Mutations in an antibody Fv designed against a Pam3 gp18 domain protein

The starting design is an antibody Fv modelled across the strands and neighbouring loops of a cyanophage baseplate Pam3 plug gp18 domain-containing protein from Acetobacteraceae. Every structure here is predicted, and the binding outcomes are computed from those structures rather than measured.

Target: MIYSIPLDALPSQETSCTLSGQACRFWVRQLATGLYIDVWVNQNAIVSGCLCRNNVDILQNPASPLPGTLMVVDQQGAQDPDYTGLGDRYLLIYTERSS

Starting design: VH: QVQLVQSGAEVKKPGASVKVSCKASGYTYKDEKIHWVRQAPGQGLEWMGRIRWSDGTTKYAPRLQDRVTMTRDTSTSTVYMELSSLRSEDTAVYYCARTAPMQLSIKYWGQGTTVTVSS VL: DVVMTQSPLSLPVTLGQPASISCKSSQSLSNDGDFILLNWFQQRPGQSPRRLIYEVSRRDSGVPDRFSGSGSGTDFTLKISRVEAEDVGVYYCMQETYYPATFGQGTRLEIK

Predicted starting complex, target first:
Amino acid sequence: MIYSIPLDALPSQETSCTLSGQACRFWVRQLATGLYIDVWVNQNAIVSGCLCRNNVDILQNPASPLPGTLMVVDQQGAQDPDYTGLGDRYLLIYTERSS
Amino acid sequence: QVQLVQSGAEVKKPGASVKVSCKASGYTYKDEKIHWVRQAPGQGLEWMGRIRWSDGTTKYAPRLQDRVTMTRDTSTSTVYMELSSLRSEDTAVYYCARTAPMQLSIKYWGQGTTVTVSS
Amino acid sequence: DVVMTQSPLSLPVTLGQPASISCKSSQSLSNDGDFILLNWFQQRPGQSPRRLIYEVSRRDSGVPDRFSGSGSGTDFTLKISRVEAEDVGVYYCMQETYYPATFGQGTRLEIK
């Protein structure tokens, strides 16, 4: 199943939701070199300072506690995201594996 | 259980505007997107645009963007679609449709609102 | 805009026989195979559209298992394994992967 994690067009933000039954927290921020994300699952940091690229899985660790992929996708092309398009052009997408 | 209830049929003259409402019944909008889709008599479905409930941001179909406005009223769980400068080819059934929370695919449809544009 | 092209536009079918509806997109709806927002809707005469299939192949709740969806890239298919009388109506594919969202022209399924 495909889920969209709500984000606003802000240069720095934190948001939380439940994914695959687990409490998740996200910190998304714009730096000079691109858009970066940190991910916590059940208060444990699993991703720190990952550069968001269009259609590239942020959950790179095969031992990840989330049974799915997390990526930012461009709905208007194939550009890497910036904060001005968050929640609109650039969506943070969790795709849960069916198993 | 989840229903989208739309306002009643409208008859308008060319050059006028119409405003159609879509209210959630038995449910309060949260982080969904609410879409508007129209269907001219005997024709297919045409996507008009959508409004994101959480912040009211909109995207409109490019060919309608200069005439369509979508808004929301958080106090009544209601979205509105307004189409201005009406023409006879705007005669259609207008549907609102929404996703489930945190989902992207349209799932639930309103009953439709017939708008007739005639002189 | 992504153009969605359905074939056939008219589909007369004998009761109990299979039916297949093709939907082709003017550009690939996926780069990596997992993020494809391709839906199928059924519109019975005089009714609002009803979702049958979402995310290419996921059957919506309450939809009979004789309906199935498949496809990737630019080519998508809705299949009905055994057509029943209540299946009469118009079927639409819709993509939401790219802005703006777009529908196919519709396929009218009729019993001959």

Numbering is sequential along each chain. Antibody residues are marked heavy or light, and all others belong to the target.

Heavy M102, heavy Q103 and heavy L104 lie along the target's first strand, M1 to S4, while light F35 covers a hydrophobic patch of I2, V73 and I93. Light CDR3 makes backbone hydrogen bonds with Q75, and heavy R50 and heavy K59 form salt bridges with D88. Each variant is made from and compared with the working design, the best so far.

Heavy K59R + heavy L104N changes the lysine that contacts Q76 and D88 and the leucine resting on S4 and L91. The variant ranks far lower, and no reliable pose emerges. A polar amide beside L91 may be costly, but either mutation could be responsible.

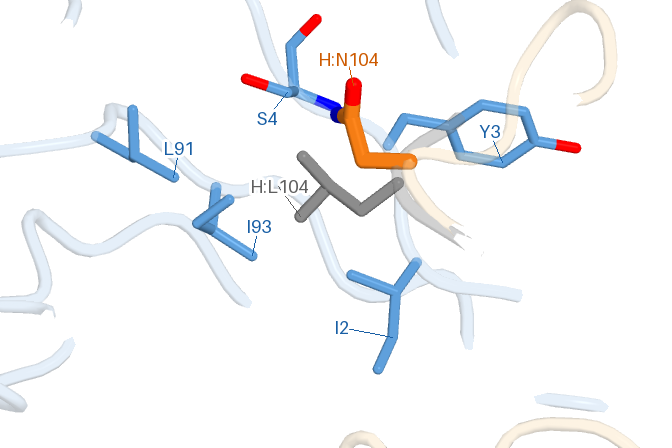
Heavy L104N laid onto the earlier pose near S4 and L91, with the old side chain gray, the new one orange and target residues blue. The close-ups each come from a single predicted structure, whose polar contacts are dashed; only those that persist from model to model count as bonds in the text.

Light F35V replaces the ring covering I2, V73 and I93. It is a far poorer predicted binder and cannot be placed with confidence. Valine is probably too short to span the patch.

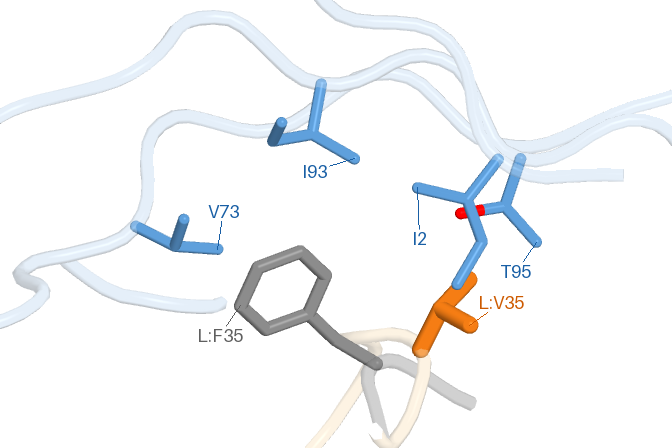
Light F35V laid onto the earlier pose, with I2, V73 and I93.

Light T97A alters a residue whose backbone hydrogen-bonds to Q75. The predicted effect is negative. The pose shifts, alanine only grazes Q75, and light Y98 and light Y99 lose contacts with it, suggesting that threonine supports the loop's shape.

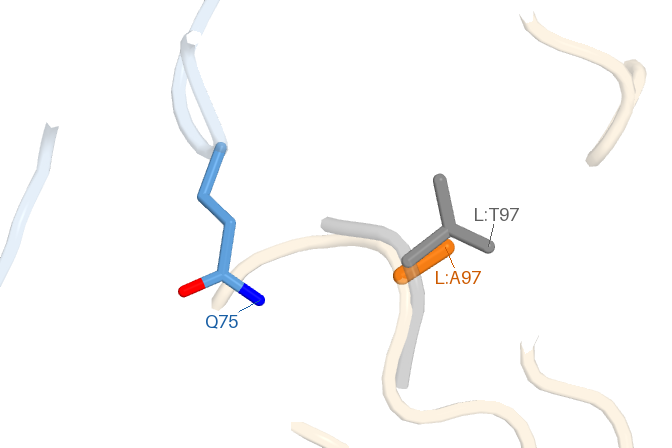
Light T97A beside Q75.

Light D34E + light F35Y lengthens an aspartate that skims I2 and T95 and adds a hydroxyl to the ring on the hydrophobic patch. The ranking is about the same. Tyrosine keeps the packing, so another aromatic ring seems acceptable, although light T97 loses its bond to Q75.

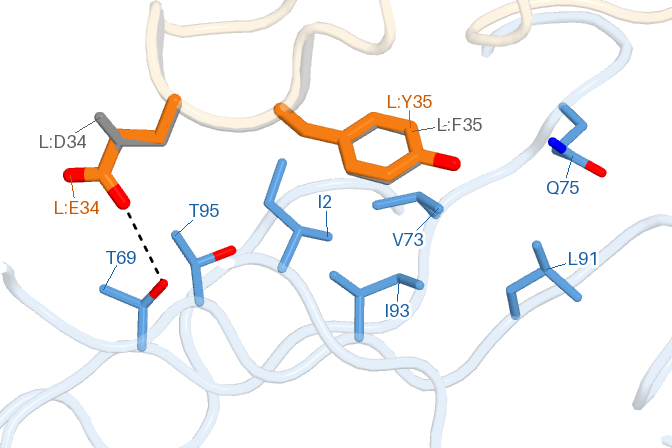
Light F35Y and light D34E near I2, T69, V73, I93 and T95.

Light I36V trims a residue that hardly reaches I2. This variant ranks higher and becomes the working design. Valine is just as peripheral, but heavy K30 gains a salt bridge with D8 and heavy M102 now meets I5. The benefit is probably indirect, perhaps through the way the Fv settles on the target.

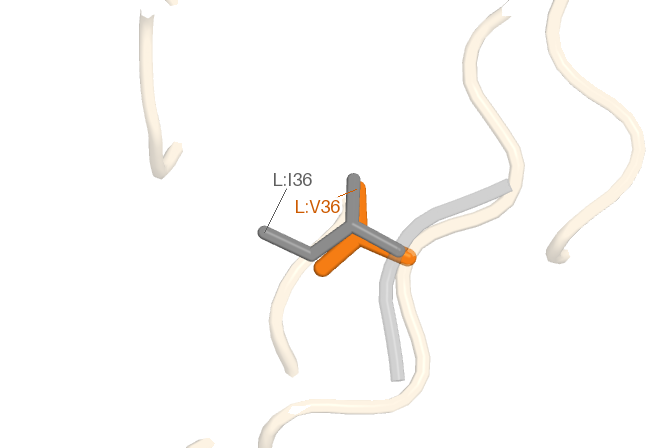
Light I36V, with no target residue close enough to draw.

Light Y99L replaces a tyrosine that lies against Q76 and shares a backbone hydrogen bond with Q75. The predicted effect is neutral. Leucine keeps the bond and leans on Q75 instead, while heavy R52 gains packing on G87. The ring itself appears dispensable.

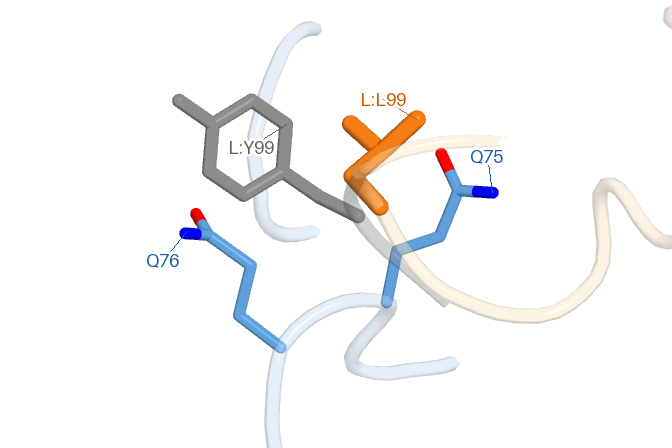
Light Y99L beside Q75 and Q76.

Light E55V + light Y99Q changes that same tyrosine and a glutamate that contacts M1 and I2, hydrogen-bonding to the I2 backbone. The pair ranks worse. Valine retains only packing on I2, and glutamine trades the Q75 bond for one with D88. Heavy K33 gains a salt bridge with D88, but heavy K30 and heavy R52 lose theirs with D8. The lost bonds to the target backbone are a plausible cost.

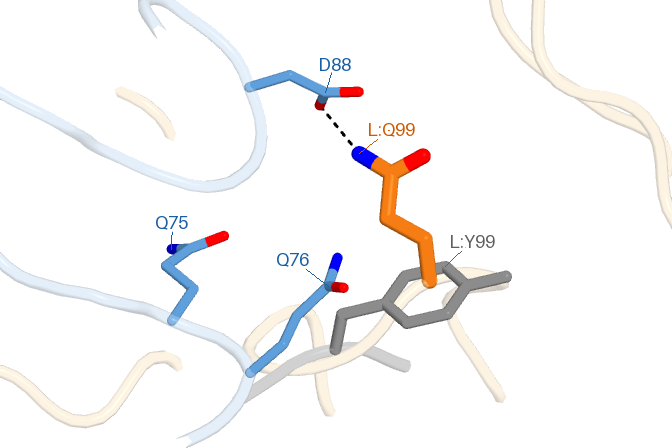
Light Y99Q with Q75, Q76 and D88.

Light F35A + light Y98S removes the rings lying on the hydrophobic patch and Q75, respectively. The predicted effect is strongly negative, leaving no trustworthy pose. This fits a need for bulk on the patch, though the serine may also contribute.

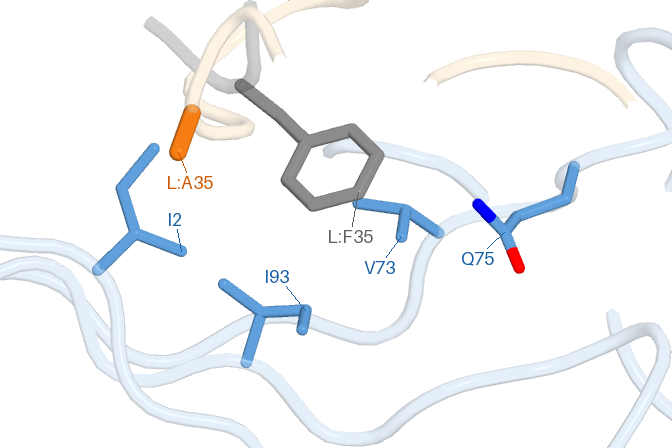
Light F35A laid onto the earlier pose, with I2, V73, Q75 and I93.

Heavy Q103R + light Y99F changes a glutamine touching M1 and the tyrosine at Q75 and Q76. The result is a better predicted binder, and both mutations are carried forward. Arginine lies against M1 and Y3 and hydrogen-bonds to the I2 backbone, while phenylalanine preserves the Q75 bond. Heavy K30 loses its salt bridge and light Y54 its packing on M1. Arginine's longer reach may explain the gain, but it is not tested alone.

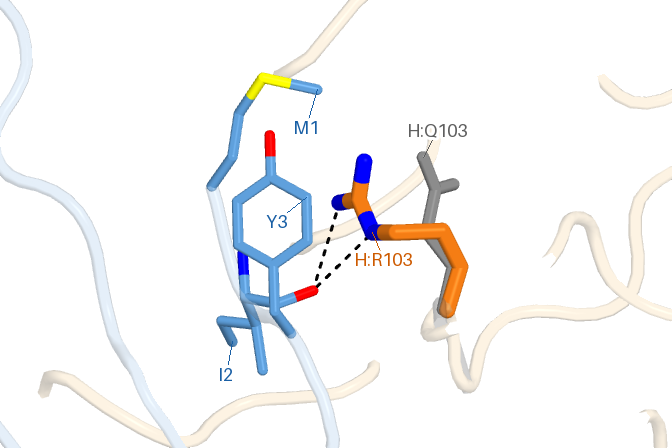
Heavy Q103R beside M1, I2 and Y3.

Heavy M102T + light D34H replaces the methionine that rests on Y3, I5 and C17 and pairs with the S4 backbone, along with the aspartate skimming I2, T69 and T95. It ranks far worse. Threonine holds no stable contact, histidine only brushes I2, and heavy R52 loses its bond to L7. Losing the long hydrophobic side chain is the likelier cause.

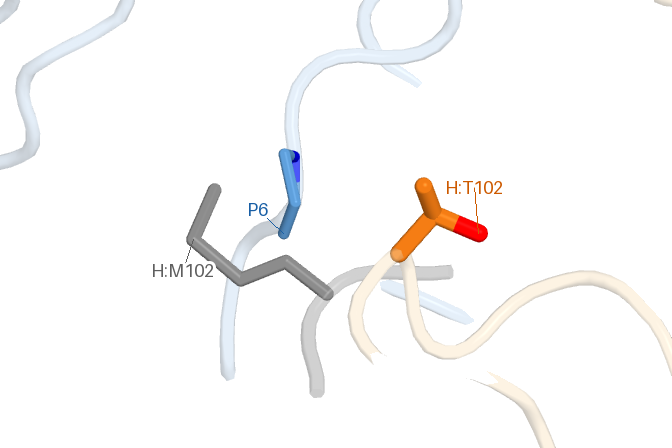
Heavy M102T near P6, with the old binder laid onto the new pose.

Heavy K59N + light F35L changes the lysine at Q76 and D88 and the ring on the hydrophobic patch. This variant ranks lower. Leucine still reaches I2, V73 and I93, but asparagine offers only a hydrogen bond to D88, and light Y98 loses its packing on Q75. The missing salt bridge, the smaller hydrophobe or both may matter.

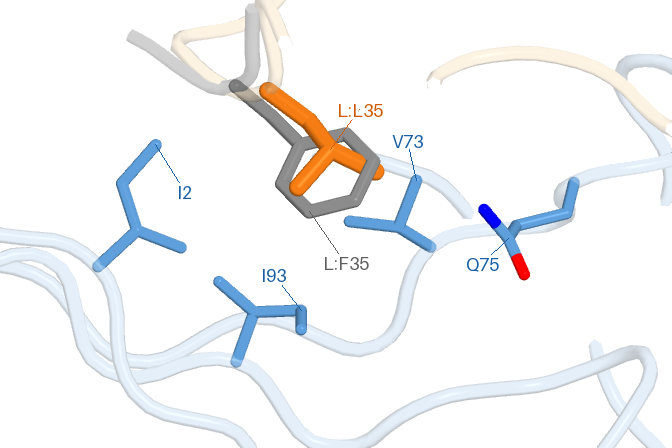
Light F35L with I2, V73, Q75 and I93.

Heavy R52S + light Y54R replaces an arginine that pairs with D8 and bonds to the L7 and G87 backbones, plus a framework tyrosine at the edge of M1. The result is a much poorer predicted binder. Serine makes no lasting contact and heavy K59 loses its Q76 bond. The new arginine packs against M1, which apparently cannot compensate.

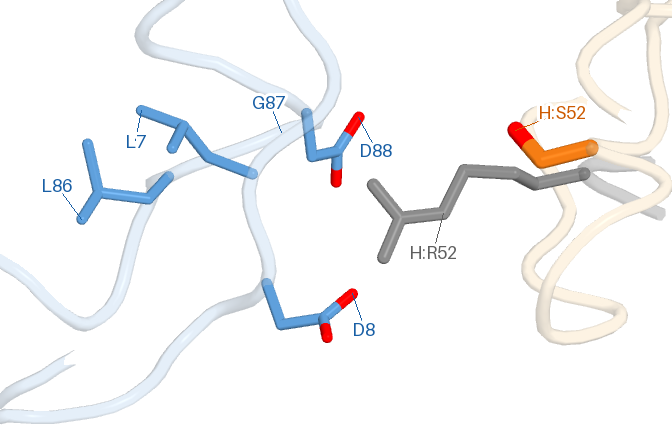
Heavy R52S with L7, D8, G87 and D88.

Heavy K30R changes a lysine that now has no consistent target contact. The ranking is essentially unchanged. Arginine forms a salt bridge with D8 and a bond to the P6 backbone, so the contacts do not explain the lack of gain.

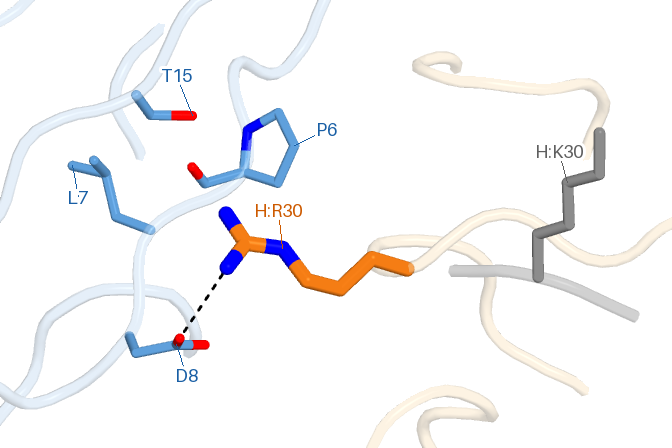
Heavy K30R near P6, L7 and D8, with the old binder laid onto the new pose.

Heavy R103Q + light N31L reverts the arginine lying along M1 to Y3 and replaces an asparagine that grazes N55. The predicted effect is negative. Glutamine keeps only M1, and leucine scarcely reaches N55 and V73. This again suggests that the arginine helps, with the second mutation leaving some doubt.

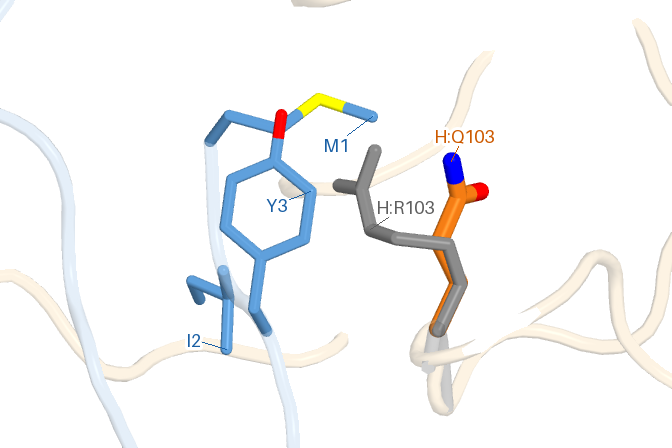
Heavy R103Q beside M1, I2 and Y3.

Heavy L104I + light F35V changes the leucine on S4 and L91 and the ring on I2, V73 and I93. The combination ranks lower. Isoleucine retains only S4 and valine only I93, so these beta-branched side chains probably leave too much hydrophobic surface uncovered.

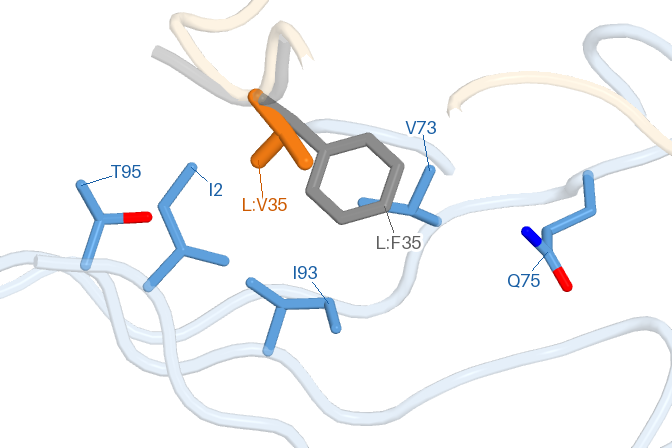
Light F35V with I2, V73 and I93.

Light D32P + light E96Q replaces an aspartate just within reach of N55 and a glutamate whose backbone bonds to Q75. It ranks better and becomes the working design. Proline packs against N55, glutamine keeps the bond, and light G33 gains a backbone hydrogen bond to T95, though heavy R52 loses packing on G87. Proline may stiffen the loop in a useful shape, and removing negative charge may also help.

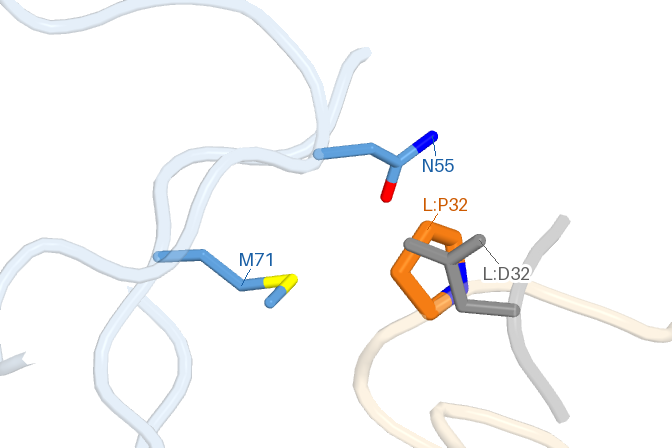
Light D32P near N55 and M71.

Light V36Y puts a large ring in place of the valine that brushes I2. The variant ranks far lower. Tyrosine adds no contact, and the bond from light G33 to T95 disappears, suggesting that the bulk distorts light CDR1.

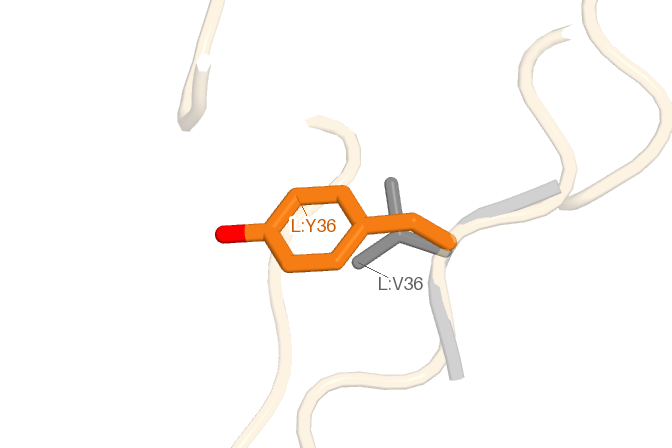
Light V36Y, with no target residue near enough to show.

The best design overall carries heavy Q103R + light D32P + light I36V + light E96Q + light Y99F. It is a far better predicted binder than the start, with a confidently modelled interface.

Final design: VH: QVQLVQSGAEVKKPGASVKVSCKASGYTYKDEKIHWVRQAPGQGLEWMGRIRWSDGTTKYAPRLQDRVTMTRDTSTSTVYMELSSLRSEDTAVYYCARTAPMRLSIKYWGQGTTVTVSS VL: DVVMTQSPLSLPVTLGQPASISCKSSQSLSNPGDFVLLNWFQQRPGQSPRRLIYEVSRRDSGVPDRFSGSGSGTDFTLKISRVEAEDVGVYYCMQQTYFPATFGQGTRLEIK

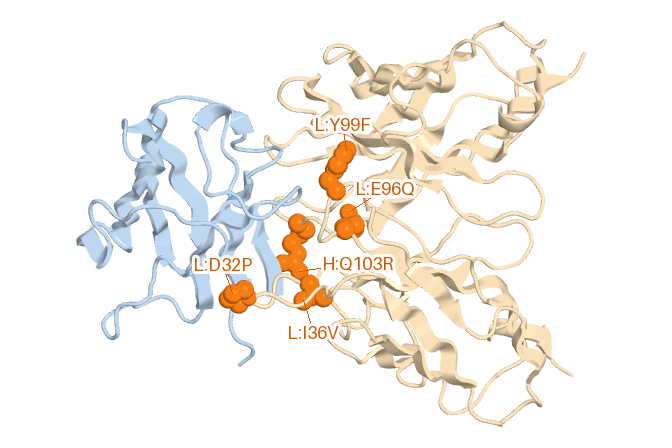
The final complex, with the target pale blue, the binder pale orange and side chains that differ from the start as orange spheres.

The predictions favor hydrophobic cover over the target's strands: an aromatic ring at light 35 for I2, V73 and I93, and probably methionine at heavy 102 and leucine at heavy 104. Around this core, paired mutations point to long charged side chains, namely heavy R103 and light E55 at the I2 backbone, heavy R52 at D8 and heavy K59 at D88.

They also favor residues that seem to shape the light loops: valine at light 36, threonine at light 97, and light P32 together with light Q96. Light 99 accepts tyrosine, leucine or phenylalanine, all of which keep the backbone bond to Q75. The changes to avoid are small or polar side chains at the hydrophobic anchors, short neutral replacements for the charged contacts, and a bulky ring at light 36.